# Editing a minibinder against the outer-membrane lipoprotein carrier protein

The target is the outer-membrane lipoprotein carrier protein of Gammaproteobacteria.

Target sequence: MKLFVTLLFIPNLVWADGVRAVEAFFAELETLQGGFQQQVRDGSGQMIEESFGTIQIQRPGKFHWQTSQPFVQVVVGDGDRIWIYDPDLEQVTVRRQDGALGNTPATLLTHEGALQQQFSLQPLDRAGHLSWVELTPKQGEGGFEQLLVAMDGEQLRIIQVEDSLGQRTRIELLDLMTNISLPDERFQFTPADGVDVVGDL

Starting binder: GLKELLDLLFDYIIAGNKIMMKKVYDIMKSEYYEKIKERAKISPELKKFLEKYEKAEGTHKILAFDRLANILLREQ

A model of the two together, with the target as the first chain:
């Protein structure tokens, strides 16, 4: 009498492992360019803000985040300082880029090192074609209740943060291009003459 | 103190967390706005930016207050 060993075949390839996709994306990311749509919702799910703009990233630590609607704001991380420019106010605020930026979209996208060193990654079961992954900080609280990313195959599509007050910020990335060459000047900020600057010069 | 509130506000500004920006701003305003107005009587820089702050609306008002608070901190 032969012993039957039933090998349960689970077709692992039929769903891209969302956790593996997230890990690979952030491990391989050197540059990124795209548009974004940001929506902020309160605890009841009501949208209270919507903004649109462009994002560019160059690891390590460089980013250019420009909102064009509802008003223009430019945030530039040059690897040494973070510049916040509001042209309507003719105002620049600057800080050294040496502290914790929290778990913001810019922090995740500019993060040095493997994402799983700072976060536990767990897949979420959700309908649709996107693979949702929850990121939970391994150390400390991080200042938020939930951090999610959504992958479309191997491409990042959504970053979503919920804070301790129930505010949910959802950023959808649009027309994303990764690992392309970007000019260095994109990540440099020089205040124009007459623009007031305050902070850590 | 003021430095710590400014650090929090900066972090929330770059995060785009407008609700937390408003909450930090409300605390800073309640603690420092009267001091800023009194100091503006003798500080031309504070007076200039106080006038800009008072005209600002919405998120721009929070950003303009961030400027005032940074000037106050520097003058202390």
């Amino acid at each position: 009498m032969k012993l039957f060993v039933t090998l349960l075949f689970i077709p692992n390839l039929v769903w891209a492992d969302g956790v593996r996709a997230v890990e690979a994306f952030f491990a391989e990311l050197e540059t990124l360019q795209g548009g974004f749509q940001q929506q902020v919702r309160d605890g009841s799910g009501q949208m209270i803000e919507e903004s649109f703009g462009t994002i560019q990233i160059q690891r390590p630590g460089k980013f250019h985040w420009q909102t064009s609607q509802p008003f223009v704001q430019v945030v530039v991380g040059d690897g040494d300082r973070i510049w916040i420019y509001d042209p309507d106010l003719e105002q620049v605020t600057v800080r050294r880029q040496d502290g914790a930026l929290g778990n913001t979209p810019a922090t995740l996208l500019t993060h040095e090192g493997a994402l799983q060193q700072q976060f536990s990654l767990q897949p979420l079961d959700r309908a649709g074609h996107l693979s949702w992954v929850e990121l939970t900080p391994k150390q400390g609280e991080g200042g938020f209740e939930q951090l999610l990313v959504a992958m479309d195959g191997e491409q990042l599509r959504i970053i979503q943060v919920e804070d301790s007050l129930g505010q949910r910020t959802r950023i959808e990335l649009l027309d994303l291009m990764t690992n392309i060459s970007l000019p260095d000047e994109r990540f440099q900020f020089t205040p124009a003459d007459g623009v007031d600057v305050v902070g850590d010069l | 103190g003021l430095k710590e509130l400014l650090d929090l506000l900066f972090d929330y500004i770059i995060a785009g967390n407008k609700i937390m920006m408003k909450k930090v701003y409300d605390i800073m305003k309640s603690e420092y706005y009267e001091k800023i107005k009194e100091r503006a009587k003798i500080s031309p820089e504070l007076k200039k930016f106080l006038e800009k702050y008072e005209k600002a609306e919405g998120t721009h008002k929070i950003l303009a207050f961030d400027r005032l608070a940074n000037i106050l901190l520097r003058e202390q």

All structures and binding changes here are computed predictions, with no measurement to confirm them.

## I19H and H60T

With I19H and H60T in place, predicted binding is far weaker than for the starting design, which remains the baseline. Binder I19 lies against target I48 and Q167, and binder H60 against target F71, D88 and L89. The variant cannot be placed reliably. A more polar residue at 19 or a shorter one at 60 could be responsible.

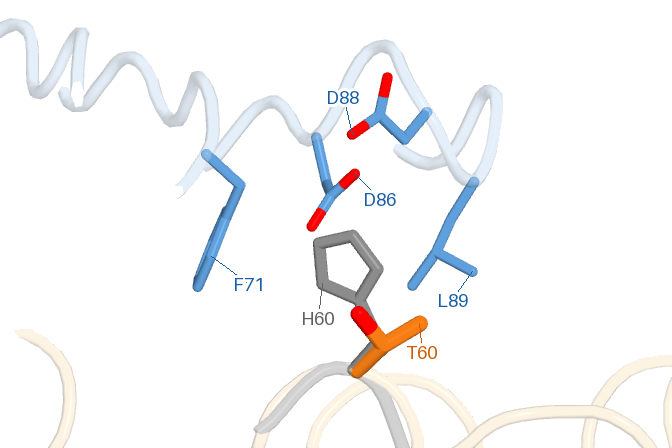
H60T laid onto the baseline pose near target F71, D86, D88 and L89, with the old side chain gray, the new orange and target residues blue. Here and below, any dashes link polar atoms that lie close in one sampled model; only those that persist from model to model count as bonds in the text.

## N70D

N70D presumably makes the binder inferior to the baseline in modelled binding, and is dropped. The aspartate, on helix 4, still meets target V198 and adds a hydrogen bond to the G199 backbone, but binder D7 loses its salt bridge to target R95. Negative charge may be unwelcome near target D196.

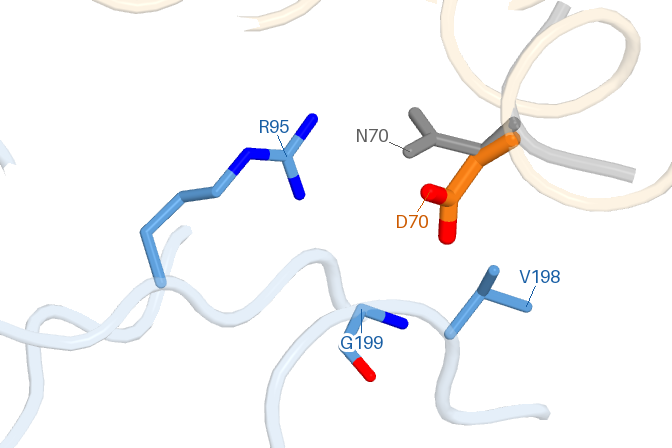
N70D with target R95, V198 and G199.

## M20H

After M20H, the binder is predicted to bind about as before, so M20 stays. On helix 2, methionine only grazes target L165 and histidine only grazes target D163, probably leaving little to gain or lose.

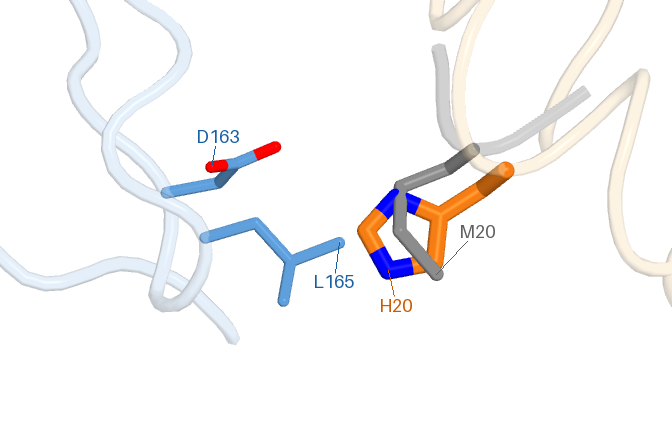
M20H with target D163 and L165.

## R67K

Judged against the baseline, the R67K variant's predicted hold on the target is firmer, and it becomes the new baseline. On helix 4, arginine contacts target Q91, D196 and V198. Lysine keeps the Q91 contact and D196 salt bridge, and hydrogen-bonds to the backbone of target L89 and E90.

The pose shifts: binder K48 pairs with target E90, binder F49 moves from target D196 to L89 and E90, and binder D66 loses its hydrogen bond to target T93. Lysine's compact amine may suit these backbone carbonyls better than arginine's broad tip.

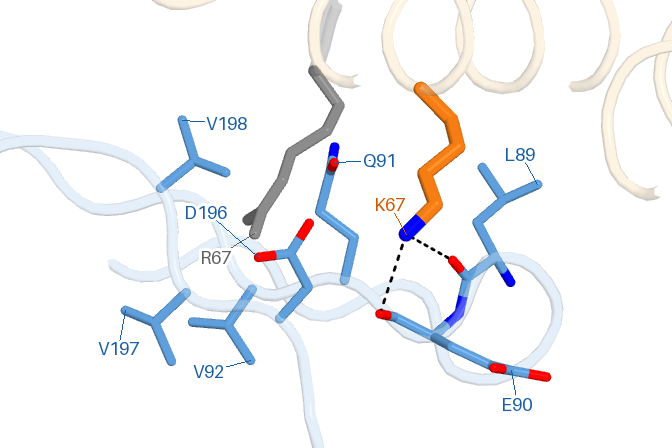
R67K with target L89, E90, Q91, D196 and V198.

## I19L and L63E

The I19L, L63E variant is computed to be a much weaker binder than the baseline, and is discarded. Binder I19 now rests against target D163 and binder L63 against target F71, but the variant has no dependable placement. Charge beside the F71 ring is a plausible cause, although altered branching at 19 may contribute.

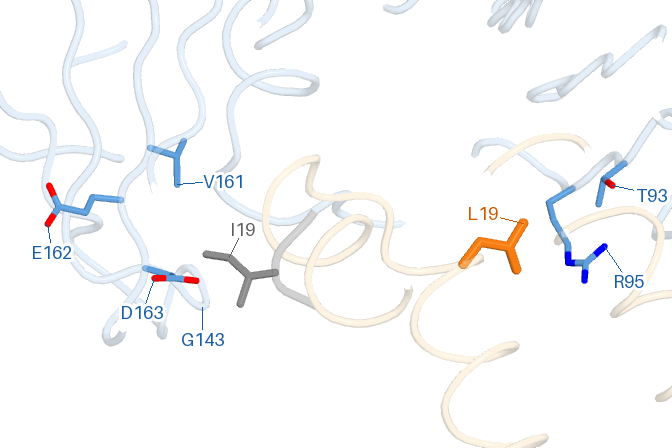
I19L laid onto the baseline pose, with target V161, E162 and D163.

## K52S and N70Q

Evaluated with K52S and N70Q, the binder is expected to bind about as strongly as the baseline, which stands. Serine gives up binder K52's hydrogen bond to the target D88 backbone, while binder Q70 preserves contact with target V198. That bond looks dispensable, unless the edits offset each other.

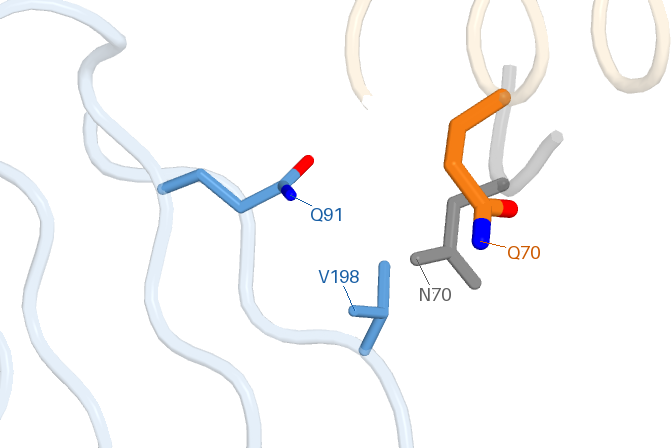
N70Q with target Q91 and V198.

## N70L

With N70L in place, modelled binding is far weaker than for the baseline, so N70 stays. Both side chains touch target V198, and the contacts do not explain the drop. Taken with N70D and N70Q, it suggests a preference for a neutral amide.

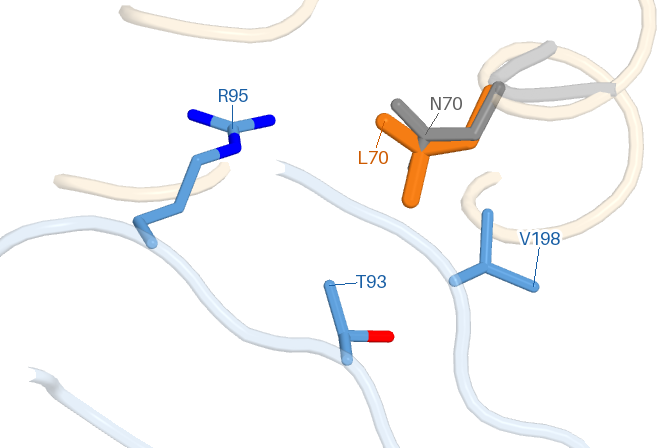
N70L with target T93, R95 and V198, the old binder laid onto the new pose.

## I14F and F49Y

Together, I14F and F49Y presumably make the binder superior to the baseline in predicted binding, and both carry forward. On helix 1, I14 touches target I82, I84 and L101. Phenylalanine leaves I84 but adds target F63, V75, T104 and T107. On helix 3, Y49 stays against target L89 and gains a hydrogen bond to E90. Fuller coverage of a largely hydrophobic patch and the added hydroxyl could each help, but neither is isolated here.

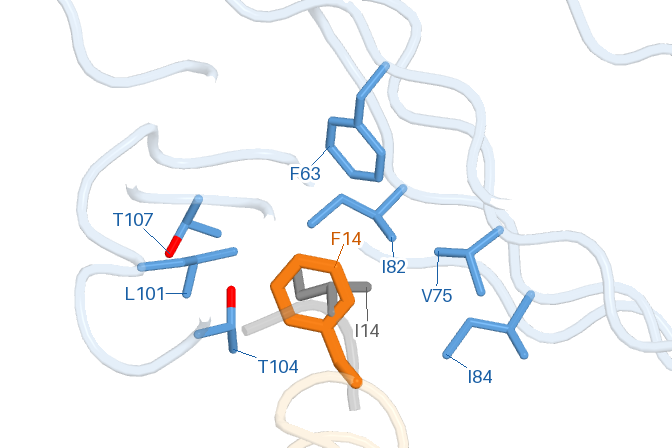
I14F with target F63, V75, I82, I84, L101, T104 and T107.

## F10L and D11L

After F10L and D11L, the binder is expected to bind far more loosely than the baseline, and neither edit is kept. Binder F10 covers target I82, I84, T93 and R95, while binder D11 forms a salt bridge with R95. No trustworthy complex emerges, which could reflect loss of the ring, the charge or both.

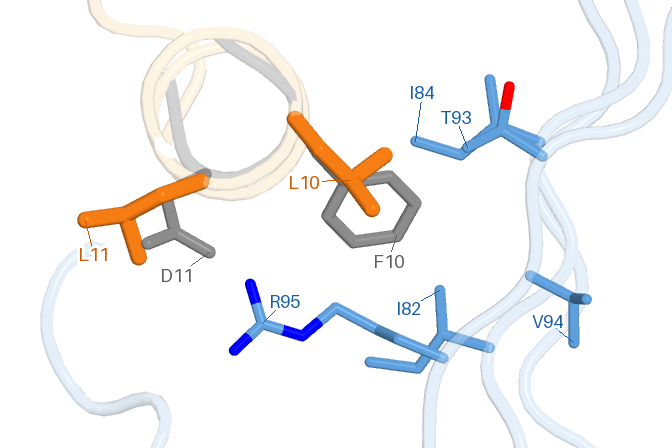
F10L and D11L laid onto the baseline pose, with target I82, I84, T93 and R95.

## K67R

Against the baseline, the K67R variant's computed hold is much looser, so K67 stays. Lysine bonds to the backbone of target L89 and E90 and pairs with D196, whereas restoring arginine leaves the binding geometry uncertain. Since both are positive, side-chain shape appears to matter.

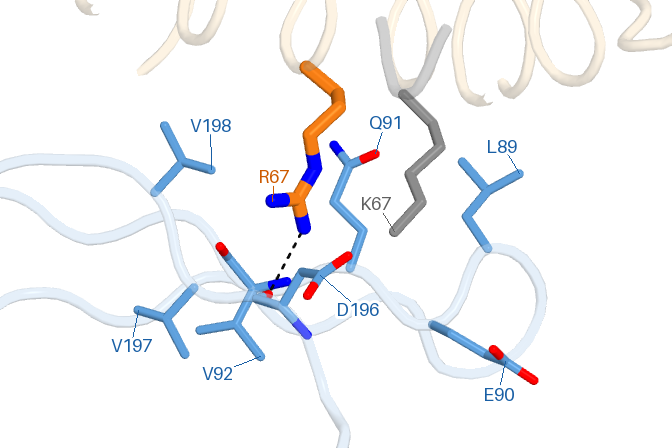
K67R with target L89, E90, Q91 and D196.

## D11L

The D11L variant is predicted to be a far weaker binder than the baseline, and is set aside. Leucine cannot replace the salt bridge to target R95, and the binder has no well-defined position. This edit alone could account for the earlier F10L, D11L result, leaving the effect of F10L unknown.

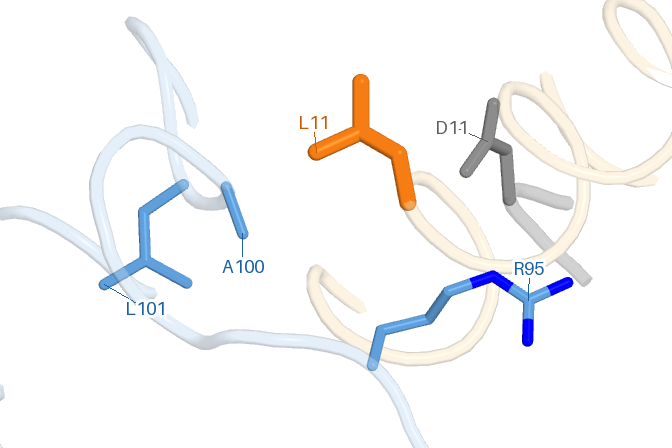
D11L with target R95, A100 and L101.

## I13F

Evaluated with I13F, the binder is modelled to bind about as strongly as the baseline, so I13 stays. The ring keeps contact with target I84 and reaches Q73, and binder H60 gains a hydrogen bond to target D86. Meanwhile, binder F14 trades target F63, V75 and T104 for A100. The gains and losses may cancel.

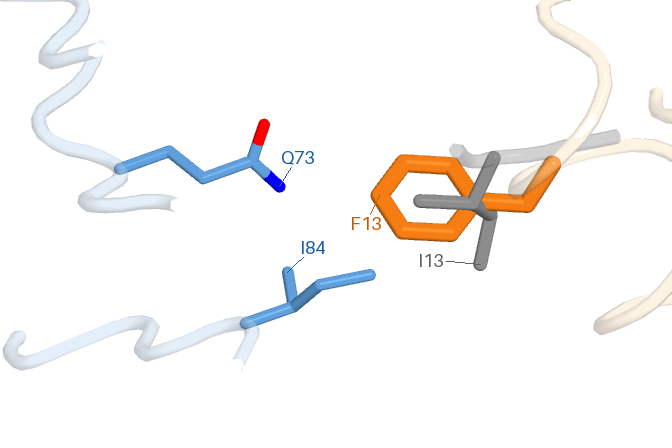
I13F with target Q73 and I84.

## K18H

With K18H in place, predicted binding is weaker than for the baseline, and the edit is dropped. At the start of helix 2, lysine lies along target V40, E49 and Q167 and forms a salt bridge with E49. Histidine keeps V40, E49 and a backbone hydrogen bond to Q167, but loses the bridge and the Q167 packing. Binder F14 also leaves target T104 and T107. The polar ring seems to offer little in return.

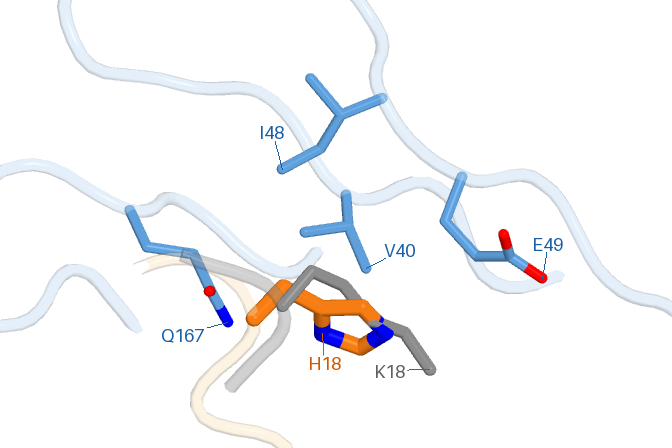
K18H with target V40, I48, E49 and Q167.

## R74Q

R74Q presumably leaves the binder far inferior to the baseline in computed binding, so R74 stays. Near the end of helix 4, arginine forms a salt bridge with target D196. With neutral glutamine the complex cannot be modelled with confidence, suggesting that this charge pair is an anchor.

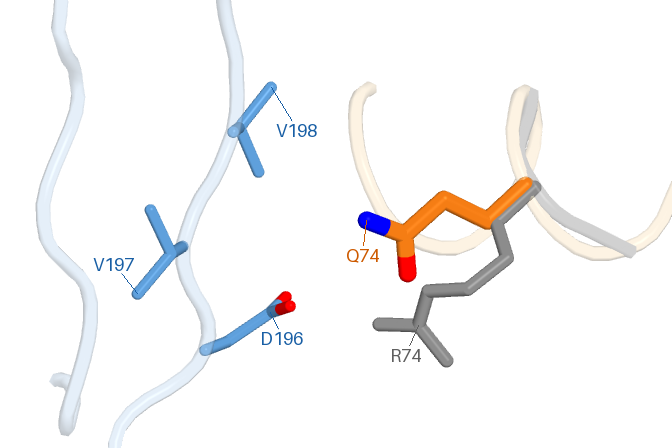
R74Q laid onto the baseline pose, with target D196, V197 and V198.

## K18L

After K18L, the binder is predicted to bind tighter, and this becomes the baseline. Like histidine, leucine loses the salt bridge to target E49 while still touching V40 and E49 and keeping the backbone bond to Q167. The lost bridge alone therefore seems not to explain K18H, and an aliphatic chain may simply fit better beside V40. Elsewhere, binder F14 exchanges target F63 and V75 for I84 and T93, and binder F10 exchanges target I84 for G199.

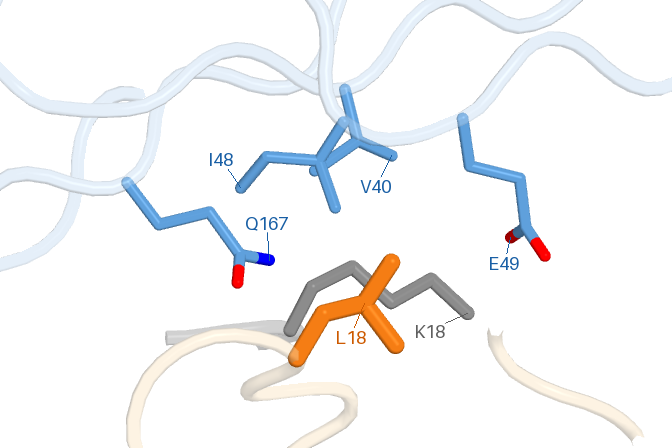
K18L with target V40, I48, E49 and Q167.

## D26E and E31K

Judged against the baseline, the D26E, E31K variant's modelled hold is far looser, and it is discarded. Neither helix 2 position consistently touches the target, before or after. Binder T59 loses target F71 and binder H60 loses target L89. An indirect effect of the charge reversal is possible, but local contacts give no explanation.

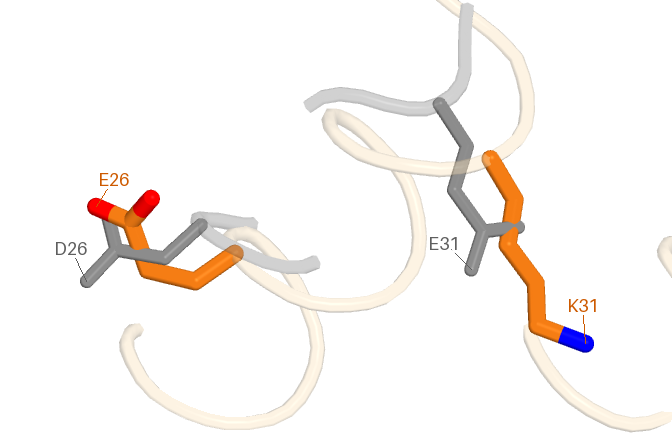
D26E and E31K, with no target residue near enough to draw.

## L63Y and K67W

The L63Y, K67W variant is expected to be a much weaker binder than the baseline, and is not kept. Tyrosine retains target F71 and adds Q73. Tryptophan spreads over target Q91, V92 and D196 to V198, but gives up lysine's hydrogen bonds and salt bridge, and the pose shifts. Extra bulk probably cannot replace those polar links, though L63Y may share the blame.

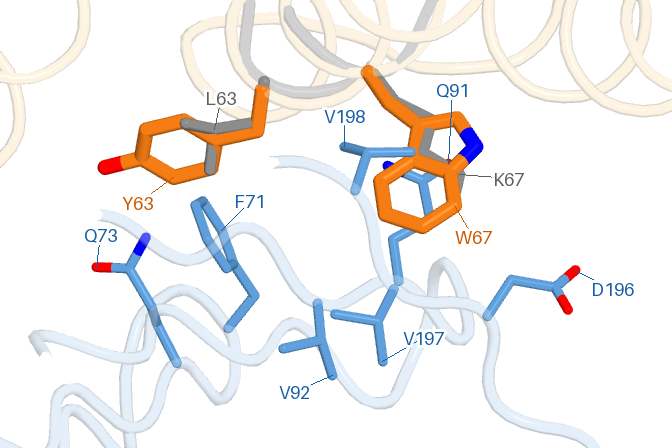
L63Y and K67W with target F71, Q73, Q91 and D196, the old binder laid onto the new pose.

## F14L and A15H

Evaluated with F14L and A15H, the binder is computed to bind more weakly than the baseline, which stands. Binder F14 spans target I82, I84, T93, V94 and R95, whereas leucine reaches only I82. Binder H15 meets target T104, where alanine has no lasting contact. Losing the ring's coverage is the likelier cause, though the edits are not separated.

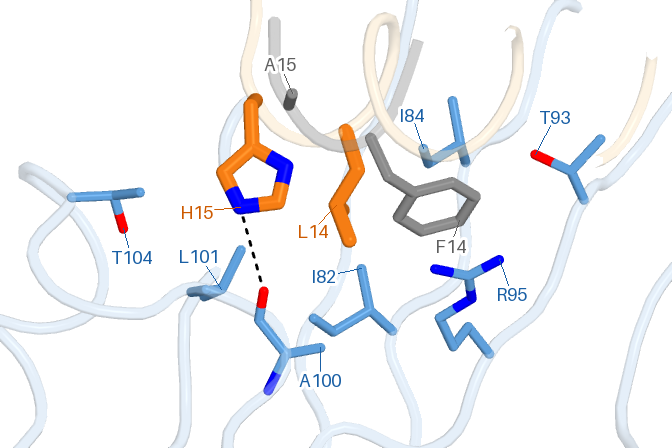
F14L and A15H with target I82, I84, T93, R95 and T104.

## The final design and what the target wants

The best design carries I14F, K18L, F49Y and R67K, and is predicted to bind far better than the start.

Final binder: GLKELLDLLFDYIFAGNLIMMKKVYDIMKSEYYEKIKERAKISPELKKYLEKYEKAEGTHKILAFDKLANILLREQ

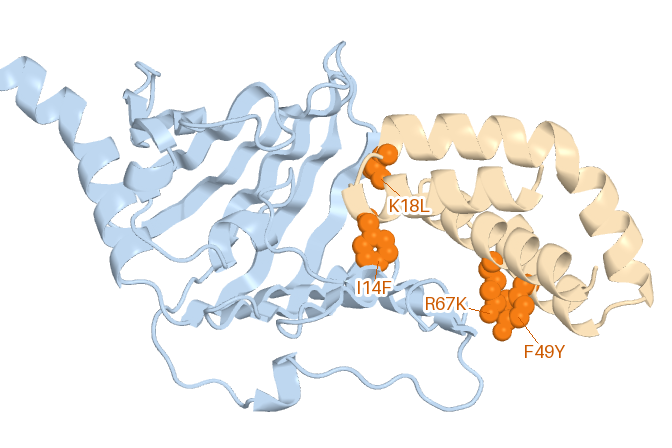
The final complex, with the target pale blue, the binder pale orange and side chains that differ from the start as orange spheres.

On helix 1, the predictions favor an acid at 11 facing target R95. Phenylalanines at 10 and 14 cover the neighboring strands, although their support comes from paired edits. At binder position 18, they favor leucine over lysine or histidine beside target V40.

Along the target's acidic surface, they favor lysine specifically at binder position 67, linking the target L89 and E90 backbone to D196, with arginine at 74 also pairing with D196. Binder Y49 bonds to target E90, binder H60 and L63 cover target F71, and a neutral amide at binder position 70 suits target V198.

The predictions argue against neutralizing binder D11 or R74, enlarging K67, or placing aspartate or leucine at 70. Added contacts alone do not ensure better modelled binding, and even edits away from the interface can be costly.